The target is a bacterial HEPN domain-containing protein.

Target sequence: MRRETQQLLDKAQRAVVAAETLLDHGDADFAAGRAYYAMFYVAEALLHEKDLRSRKHSGVIALFGETFAKTGAMDAKFHRWLLDAFDKRILADYGVEAVLTREDSAQMIAQAREFLDTVRRLLERKA

Starting minibinder: MKSDIDWAKEYREQLKRIIANFEKVIKYYDEKGRKSVPSEFLDQYELLRYLLARAEEEIEEEEEQ

Folding the sequences together gives this model.
């Protein structure tokens, strides 16, 4: 596993912990934002192992989908979860509408944790 | 097989929802009195529309077999 990949996975872990802390304090929207970034960092970590990158969040998500989900290299649910998380954070980030429920944010955190744990196991086995 | 076409159709539907939400943000900023959304937001919006068009093209090609 490359150093930059490990750094991205470490960021993802810290983002999951931050999301859990924020949710415990009742900050569901902020918790969801951290959960999204956790999934985003995991996707970047996988892409980095293949020398793929994009400057745009939507570009990272698209590359992950084509490289890992469409091919069956990863369960397609992870791409669906990442894209859904990206969607949910847009309305909150730009102040248009919709406070996410505690339940929505808890689900996103659980999804982020599963995605992170799955990728860690995958990349550590290759070591 | 249906796994590739099913993935593309699901992706298309997610992209449609996301694009609709981007358009809500654009409308909100327009109604708020002329402030432009940040340029990076518009860059992502353009890429999302491109991805949708590509997903629709892929679905059409699969259905034309």
């Amino acid at each position: 596993m490359r150093r930059e990949t490990q750094q991205l996975l470490d960021k993802a872990q810290r983002a999951v912990v931050a999301a859990e802390t924020l949710l415990d304090h009742g900050d569901a929207d902020f918790a969801a934002g951290r959960a999204y970034y956790a999934m985003f960092y995991v996707a970047e970590a996988l892409l980095h192992e293949k020398d793929l990158r994009s400057r745009k969040h939507s570009g990272v998500i698209a590359l992950f989908g084509e490289t890992f989900a469409k091919t069956g290299a990863m369960d397609a649910k992870f791409h669906r979860w990442l894209l859904d998380a990206f969607d949910k954070r847009i309305l909150a980030d730009y102040g248009v509408e919709a406070v996410l429920t505690r339940e929505d944010s808890a689900q996103m955190i659980a999804q982020a944790r599963e995605f992170l744990d799955t990728v860690r196991r995958l990349l550590e086995r290759k070591a | 097989m249906k796994s590739d076409i099913d993935w593309a159709k699901e992706y298309r539907e997610q992209l449609k929802r996301i694009i609709a939400n981007f358009e809500k943000v654009i409308k909100y900023y327009d109604e708020k009195g002329r402030k432009s959304v940040p340029s990076e937001f518009l860059d992502q919006y353009e890429l999302l529309r491109y991805l949708l068009a590509r997903a629709e093209e892929e679905i059409e090609e699969e259905e034309e077999q």

All structures and binding effects below came from a prediction model, not from laboratory measurements.

## Round 1: Val25Gln

Val25, on the binder's first helix, rested against target Tyr94 and Val96. The Val25Gln variant showed poorer predicted binding than its parent, the starting design, and was dropped. The model could not place it reliably, but a polar amide probably suited that hydrophobic patch badly.

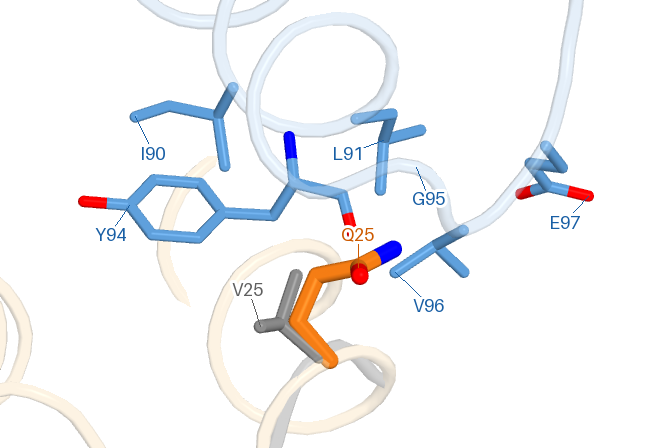
Val25Gln overlaid on the parent's pose near target Tyr94 and Val96, with the old side chain gray, the new one orange and target residues blue. Dashes in these pictures mark polar contacts in a single prediction; the text counts only contacts that most of the models share.

## Round 2: Trp7Phe

Binder Trp7, early in helix 1, lay across target Gly65, Ala69 and Lys70. Given Trp7Phe, the variant was expected to equal the parent. Phenylalanine kept those contacts and added target Ala76 and His79, so either aromatic ring seemed adequate. Trp7 stayed.

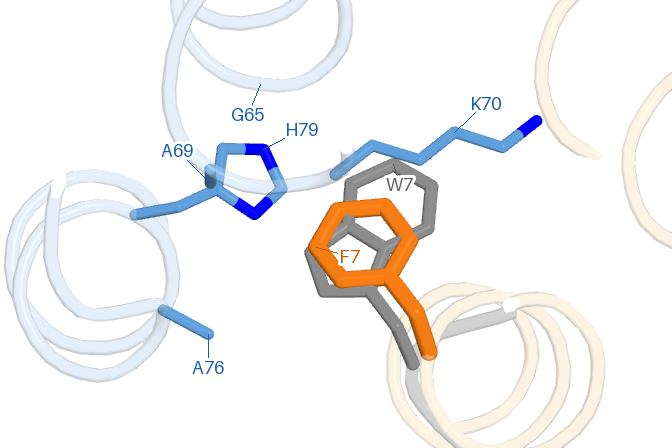
Trp7Phe with target Gly65, Ala69, Lys70, Ala76 and His79.

## Round 3: Tyr28Phe

Further along helix 1, Tyr28 leaned on target Val96. The computed call for Tyr28Phe was that binding was flat, so it was not kept. The ring still met Val96, and binder Phe41 picked up target Ile90. The hydroxyl apparently contributed little.

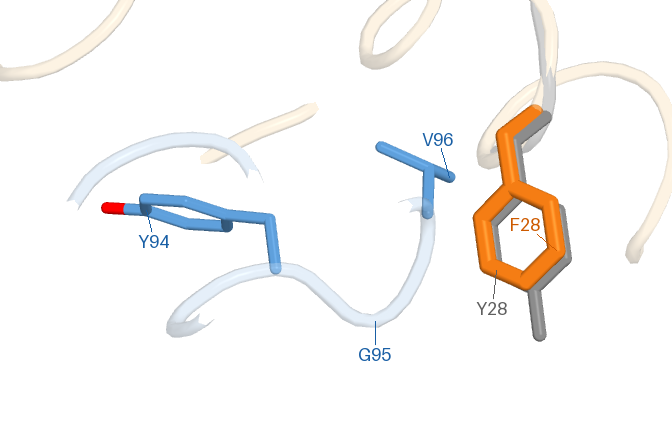
Tyr28Phe beside target Tyr94, Gly95 and Val96.

## Round 4: Phe41Trp and Arg54His

On the binder's second helix, Phe41 touched target Tyr94, and Arg54 formed a salt bridge with target Glu66. Together, Phe41Trp and Arg54His hurt predicted binding and were discarded. No dependable pose emerged. Extra ring bulk or the loss of a positive charge could have been responsible.

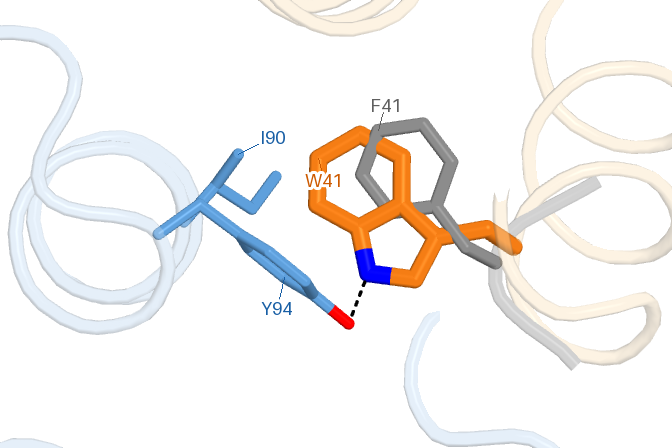
Phe41Trp with target Ile90 and Tyr94.

## Round 5: Arg17Leu and Gln44Arg

Binder Arg17 (helix 1) only grazed target Asp87, while Gln44 (helix 2) sat against target Phe86. The model said Arg17Leu with Gln44Arg left interface strength intact, so the parent stayed.

Leu17 found no consistent partner, whereas Arg44 touched target Phe86 and Ile90 and formed a salt bridge with Asp87. The binder also shifted: its Trp7 traded target Gly65 and Lys70 for Arg80 and Leu83, and its Tyr11 lost target His79. Gains and losses may have cancelled.

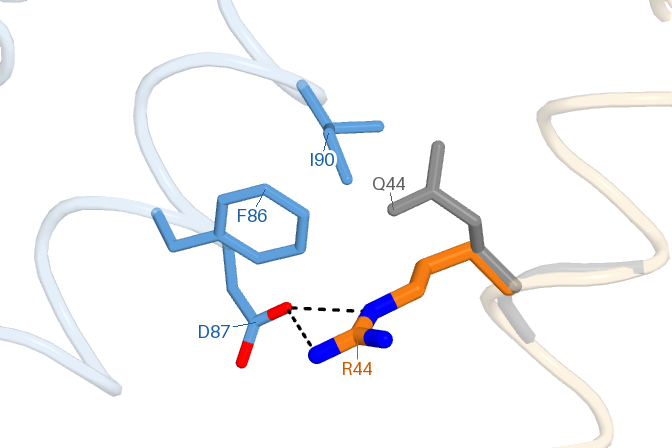
Gln44Arg near target Phe86, Asp87 and Ile90, with the old binder overlaid on the new pose.

## Round 6: Tyr11Trp

Tyr11, on binder helix 1, contacted target His79 and Leu83. With Tyr11Trp under evaluation, the result was a tighter predicted binder, which became the parent.

Tryptophan kept both contacts and reached target Ala62, probably filling the space between two target helices more fully. Binder Asp43 and Leu47 also met target Lys56. The gain came even though binder Gln14 lost its hydrogen bond and packing with target Arg80, and binder Arg54 its salt bridge to target Glu66.

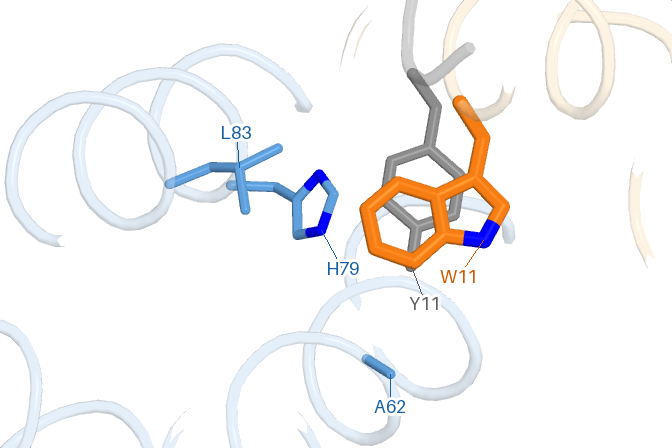
Tyr11Trp among target Ala62, His79 and Leu83.

## Round 7: Val25Ile

Binder Val25 still touched target Tyr94 and Val96. The Val25Ile variant showed unchanged predicted binding and was set aside. Isoleucine met target Tyr94 and Gly95, while binder Tyr29 lost Tyr94 and binder Gln44 gained a hydrogen bond to target Ser58. Taken with the glutamine result, this suggested that hydrophobicity mattered here and an extra carbon did not.

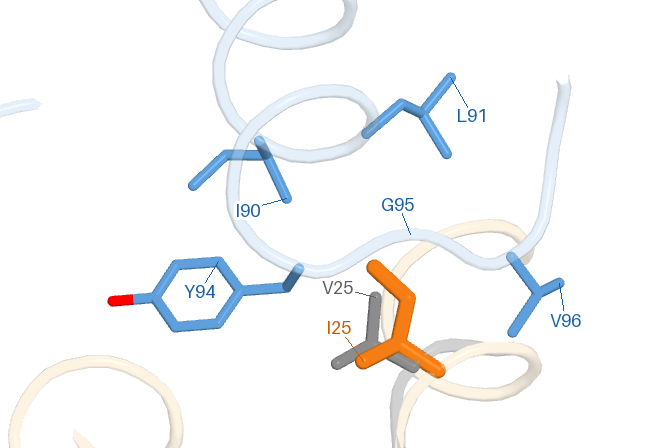
Val25Ile with target Tyr94, Gly95 and Val96.

## Round 8: Leu48Arg

Leu48, in the middle of binder helix 2, nestled against target Ser58. Given Leu48Arg, the variant was expected to fall far short of the parent, and it was dropped. Its placement was uncertain, but a long, charged side chain was likely hard to accommodate where the two proteins came so close.

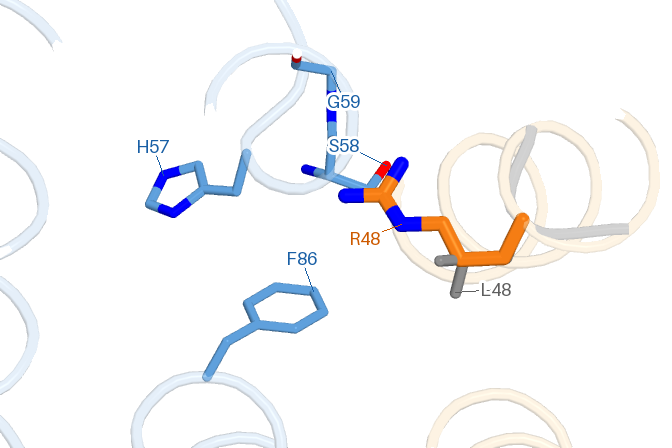
Leu48Arg overlaid on the parent's pose near target His57, Ser58, Gly59 and Phe86.

## Round 9: Asp4Glu

Asp4, near the binder's N-terminus, just brushed target Lys70. For Asp4Glu, the call was no change in predicted binding, and Asp4 remained. The longer glutamate lay against Lys70 without forming a salt bridge, a peripheral contact that seemed worth little.

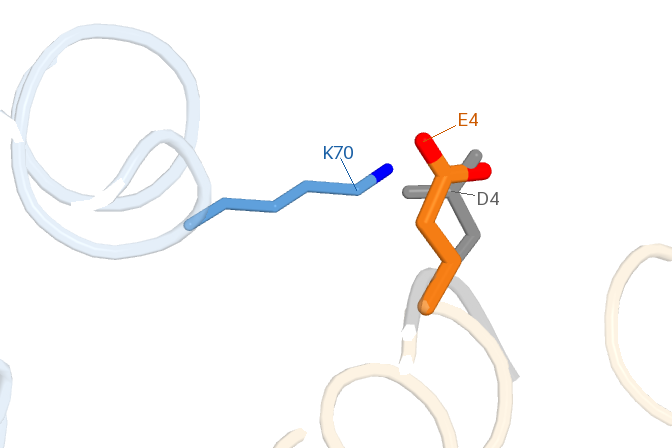
Asp4Glu beside target Lys70.

## Round 10: Trp11Val and Gln44His

Binder Trp11 covered target Ala62, His79 and Leu83, and in this parent Gln44 hydrogen-bonded to the backbone of target Ser58. The Trp11Val and Gln44His pair badly hurt predicted binding and was rejected. The model settled on no trustworthy pose. Valine would leave much of the tryptophan's space empty, a plausible cause, but histidine's share could not be separated.

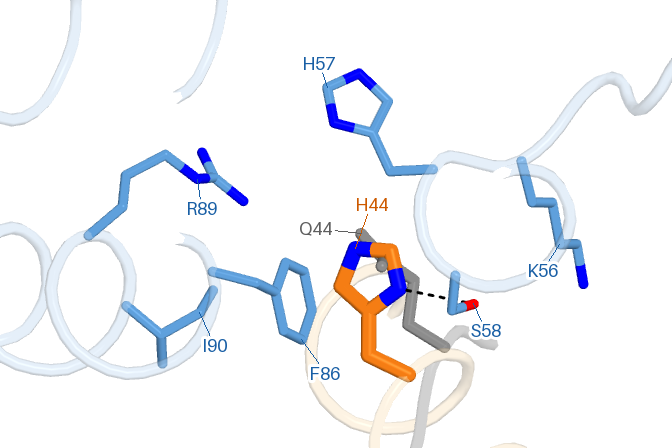
Gln44His near target His57, Ser58 and Phe86.

## Round 11: Gln44Met

This mutation replaced only binder Gln44, the hydrogen-bonding partner of the target's Ser58 backbone. According to the model, Gln44Met weakened the interface, so the parent stood. Methionine touched target Phe86 but made no hydrogen bond, and the nonpolar contact apparently did not make up for it.

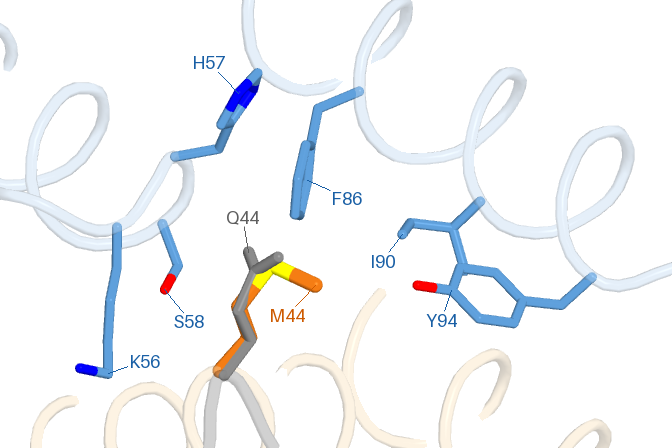
Gln44Met with target His57, Ser58 and Phe86.

## Round 12: Arg17Lys and Leu51Ile

In this parent, binder Arg17 formed salt bridges with target Asp84 and Asp87, and Leu51 on helix 2 touched target Ala62. Arg17Lys plus Leu51Ile gave a looser predicted binder, which was not kept.

Lys17 held only Asp87, while Ile51 still met Ala62. Arginine's broad guanidinium group can span two carboxylates more easily than lysine's amine, which may explain the drop, though isoleucine's different branching could also have mattered.

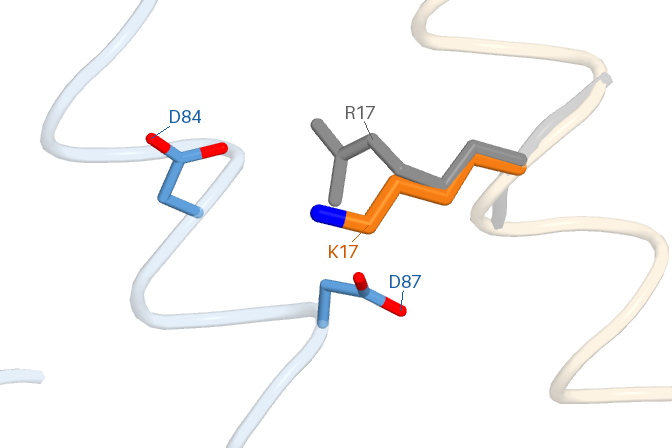
Arg17Lys with target Asp84 and Asp87.

## Round 13: Phe41Trp

Binder Phe41, which sat against target Tyr94, was now mutated alone. The Phe41Trp variant showed poorer predicted binding and was dropped. Tryptophan touched target Ile90 and Tyr94 and even hydrogen-bonded to the latter, while binder Asp43 lost target Lys56. These contacts did not clearly explain the decline, but the same mutation may have contributed in round 4.

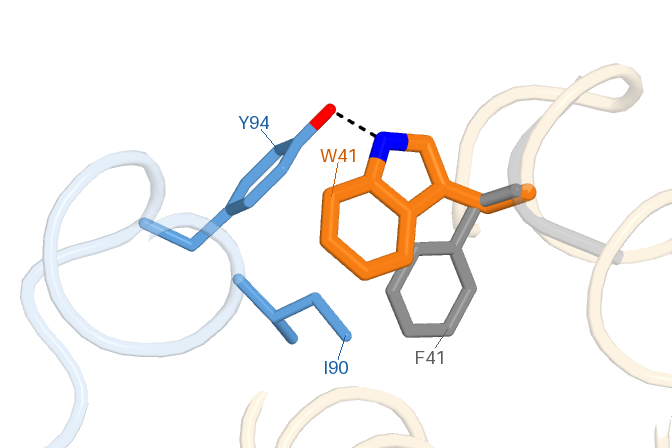
Phe41Trp beside target Ile90 and Tyr94.

## Round 14: Gln14Asn and Asn21Trp

On binder helix 1, Gln14 touched target Leu83, while Asn21 hydrogen-bonded to target Asp87 and contacted Leu91. Given Gln14Asn and Asn21Trp, the variant was expected to bind far less well than the parent, and it was discarded.

No reliable pose was found. Tryptophan may have crowded the site and broken the hydrogen bond, or the shorter Asn14 may have lost its reach.

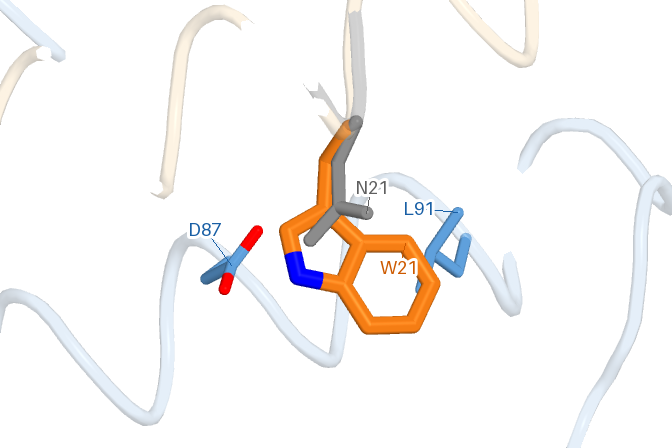
Asn21Trp overlaid on the parent's pose near target Asp87 and Leu91.

## Round 15: Lys24Tyr

Lys24, on binder helix 1, made only glancing contact with target Val96. The call for Lys24Tyr was that predicted binding was down, so lysine stayed. Tyrosine hardly reached Val96 either, leaving no clear explanation. Losing a positive charge near target Glu97, the lysine's salt-bridge partner in the starting design, was one possibility.

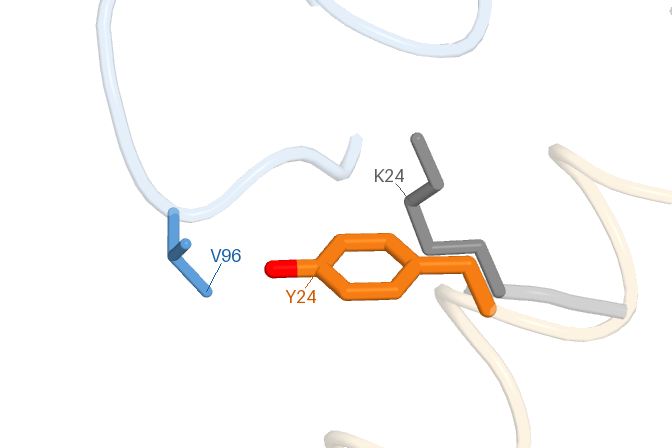
Lys24Tyr near target Val96.

## Round 16: Val37Leu and Leu47His

Val37, in the loop between the binder's helices, had no consistent target contact, and Leu47 on helix 2 touched target Lys56 and Ser58. Val37Leu with Leu47His helped predicted binding, and this variant became the parent.

Leu37 reached target Tyr94, extending the hydrophobic cluster around that ring. His47 kept both of the old contacts and added a hydrogen bond to Ser58, although binder Asp43 lost target Lys56. Either mutation, or both, could have supplied the gain.

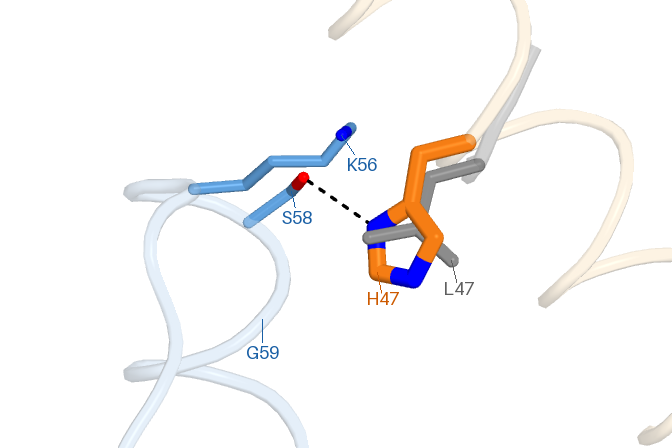
Leu47His with target Lys56, Ser58 and Gly59.

## Round 17: Gln44Asp

In the new parent, binder Gln44 rested against target His57. The model said Gln44Asp strengthened the interface, and it was carried forward.

Aspartate hydrogen-bonded to the backbone of target His57 and Ser58 and to the Ser58 side chain, while binder Phe41 gained target Ile90. His57 and Ser58 begin a target helix, where exposed backbone NH groups favor a short, negatively charged acceptor. Aspartate probably capped that helix, something the arginine, histidine and methionine tried earlier were poorly suited to do.

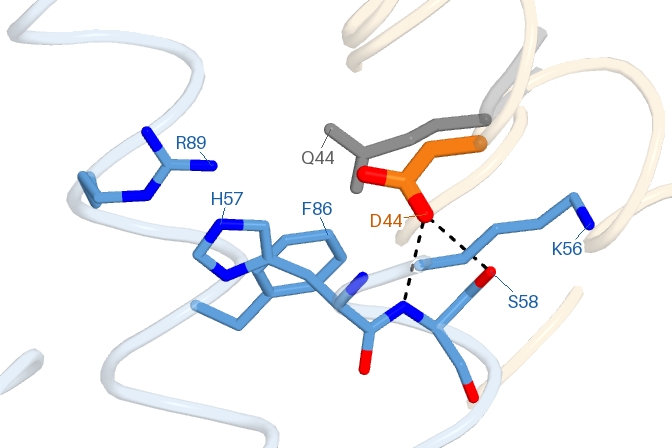
Gln44Asp with target Lys56, His57 and Ser58.

## Round 18: Asp6Arg

Asp6, early in binder helix 1, had no lasting contact with the target. Asp6Arg yielded a binder predicted to be about as tight as the parent, and it was not adopted. Arginine found no partner either, so the charge reversal was probably too remote to matter.

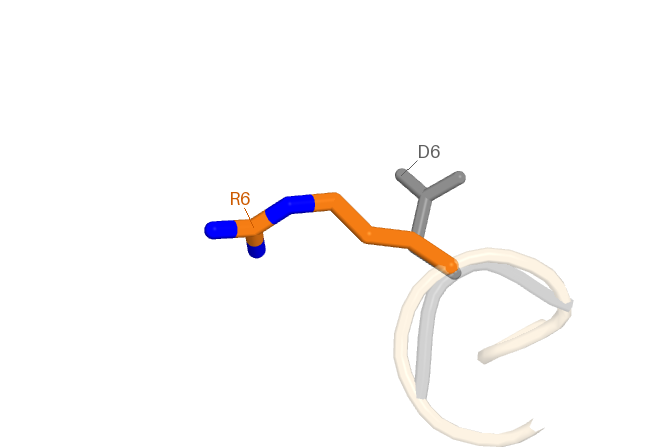
Asp6Arg, with no target residue close enough to draw.

## Round 19: Glu40Asn and Glu58Gln

On binder helix 2, Glu40 hydrogen-bonded to target His57, and Glu58 formed a salt bridge with target Lys70. The variant with Glu40Asn and Glu58Gln showed unchanged predicted binding, so the parent stayed. Asn40 had no regular partner, and Gln58 only skimmed Lys70. Both original interactions were likely exposed to water and worth little.

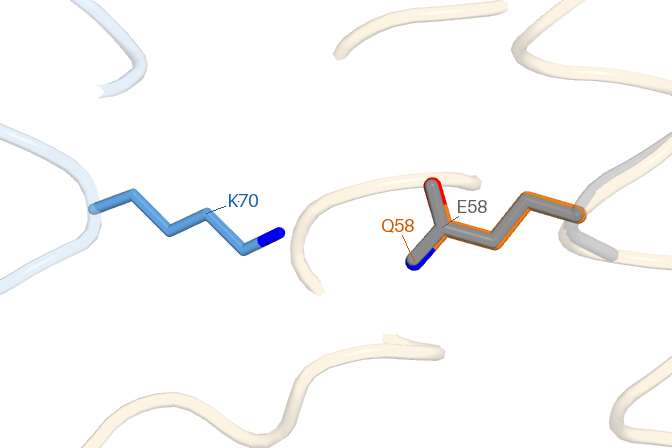
Glu58Gln beside target Lys70.

## What the predictions favor

The best design came from round 17 and carried Tyr11Trp, Val37Leu, Gln44Asp and Leu47His. It had a confidently modelled interface and far better predicted binding than the start.

Final sequence: MKSDIDWAKEWREQLKRIIANFEKVIKYYDEKGRKSLPSEFLDDYEHLRYLLARAEEEIEEEEEQ

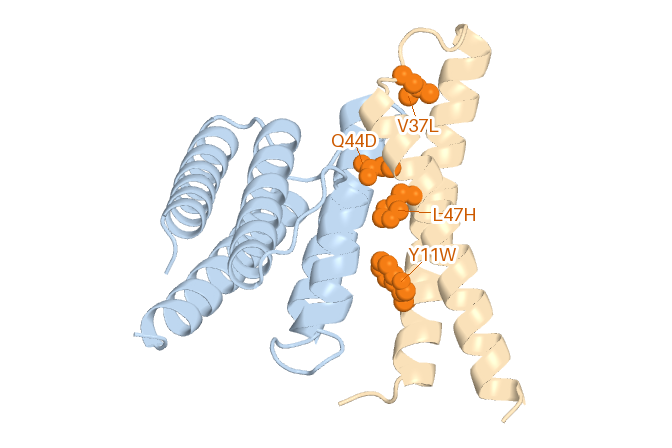
The final complex, with the target pale blue, the binder pale orange and side chains that differ from the start shown as orange spheres.

The predictions favored hydrophobic coverage in two places. One was the target's Ala62, His79 and Leu83, best served by tryptophan at binder position 11, with Trp or Phe at position 7 nearby. The other centered on target Tyr94, surrounded by Val or Ile at binder position 25, Phe41 and Leu37.

Between these patches, the model preferred well-placed polar groups. Binder Asp44 engaged the target's His57 and Ser58, with His47 also bonding to Ser58, though the benefits of His47 and Leu37 were never separated. Binder Arg17 and Asn21 faced the target's Asp84 and Asp87 region and looked worth keeping, on evidence from paired mutations only.

The clearest things to avoid in the binder were arginine in place of Leu48, glutamine at 25, methionine at 44, tryptophan at 41 and tyrosine at 24. Shrinking Trp11 or enlarging Asn21 also looked risky. Changes at binder positions 4, 6, 28, 40 and 58 made little predicted difference, and extra contacts alone did not reliably improve a design.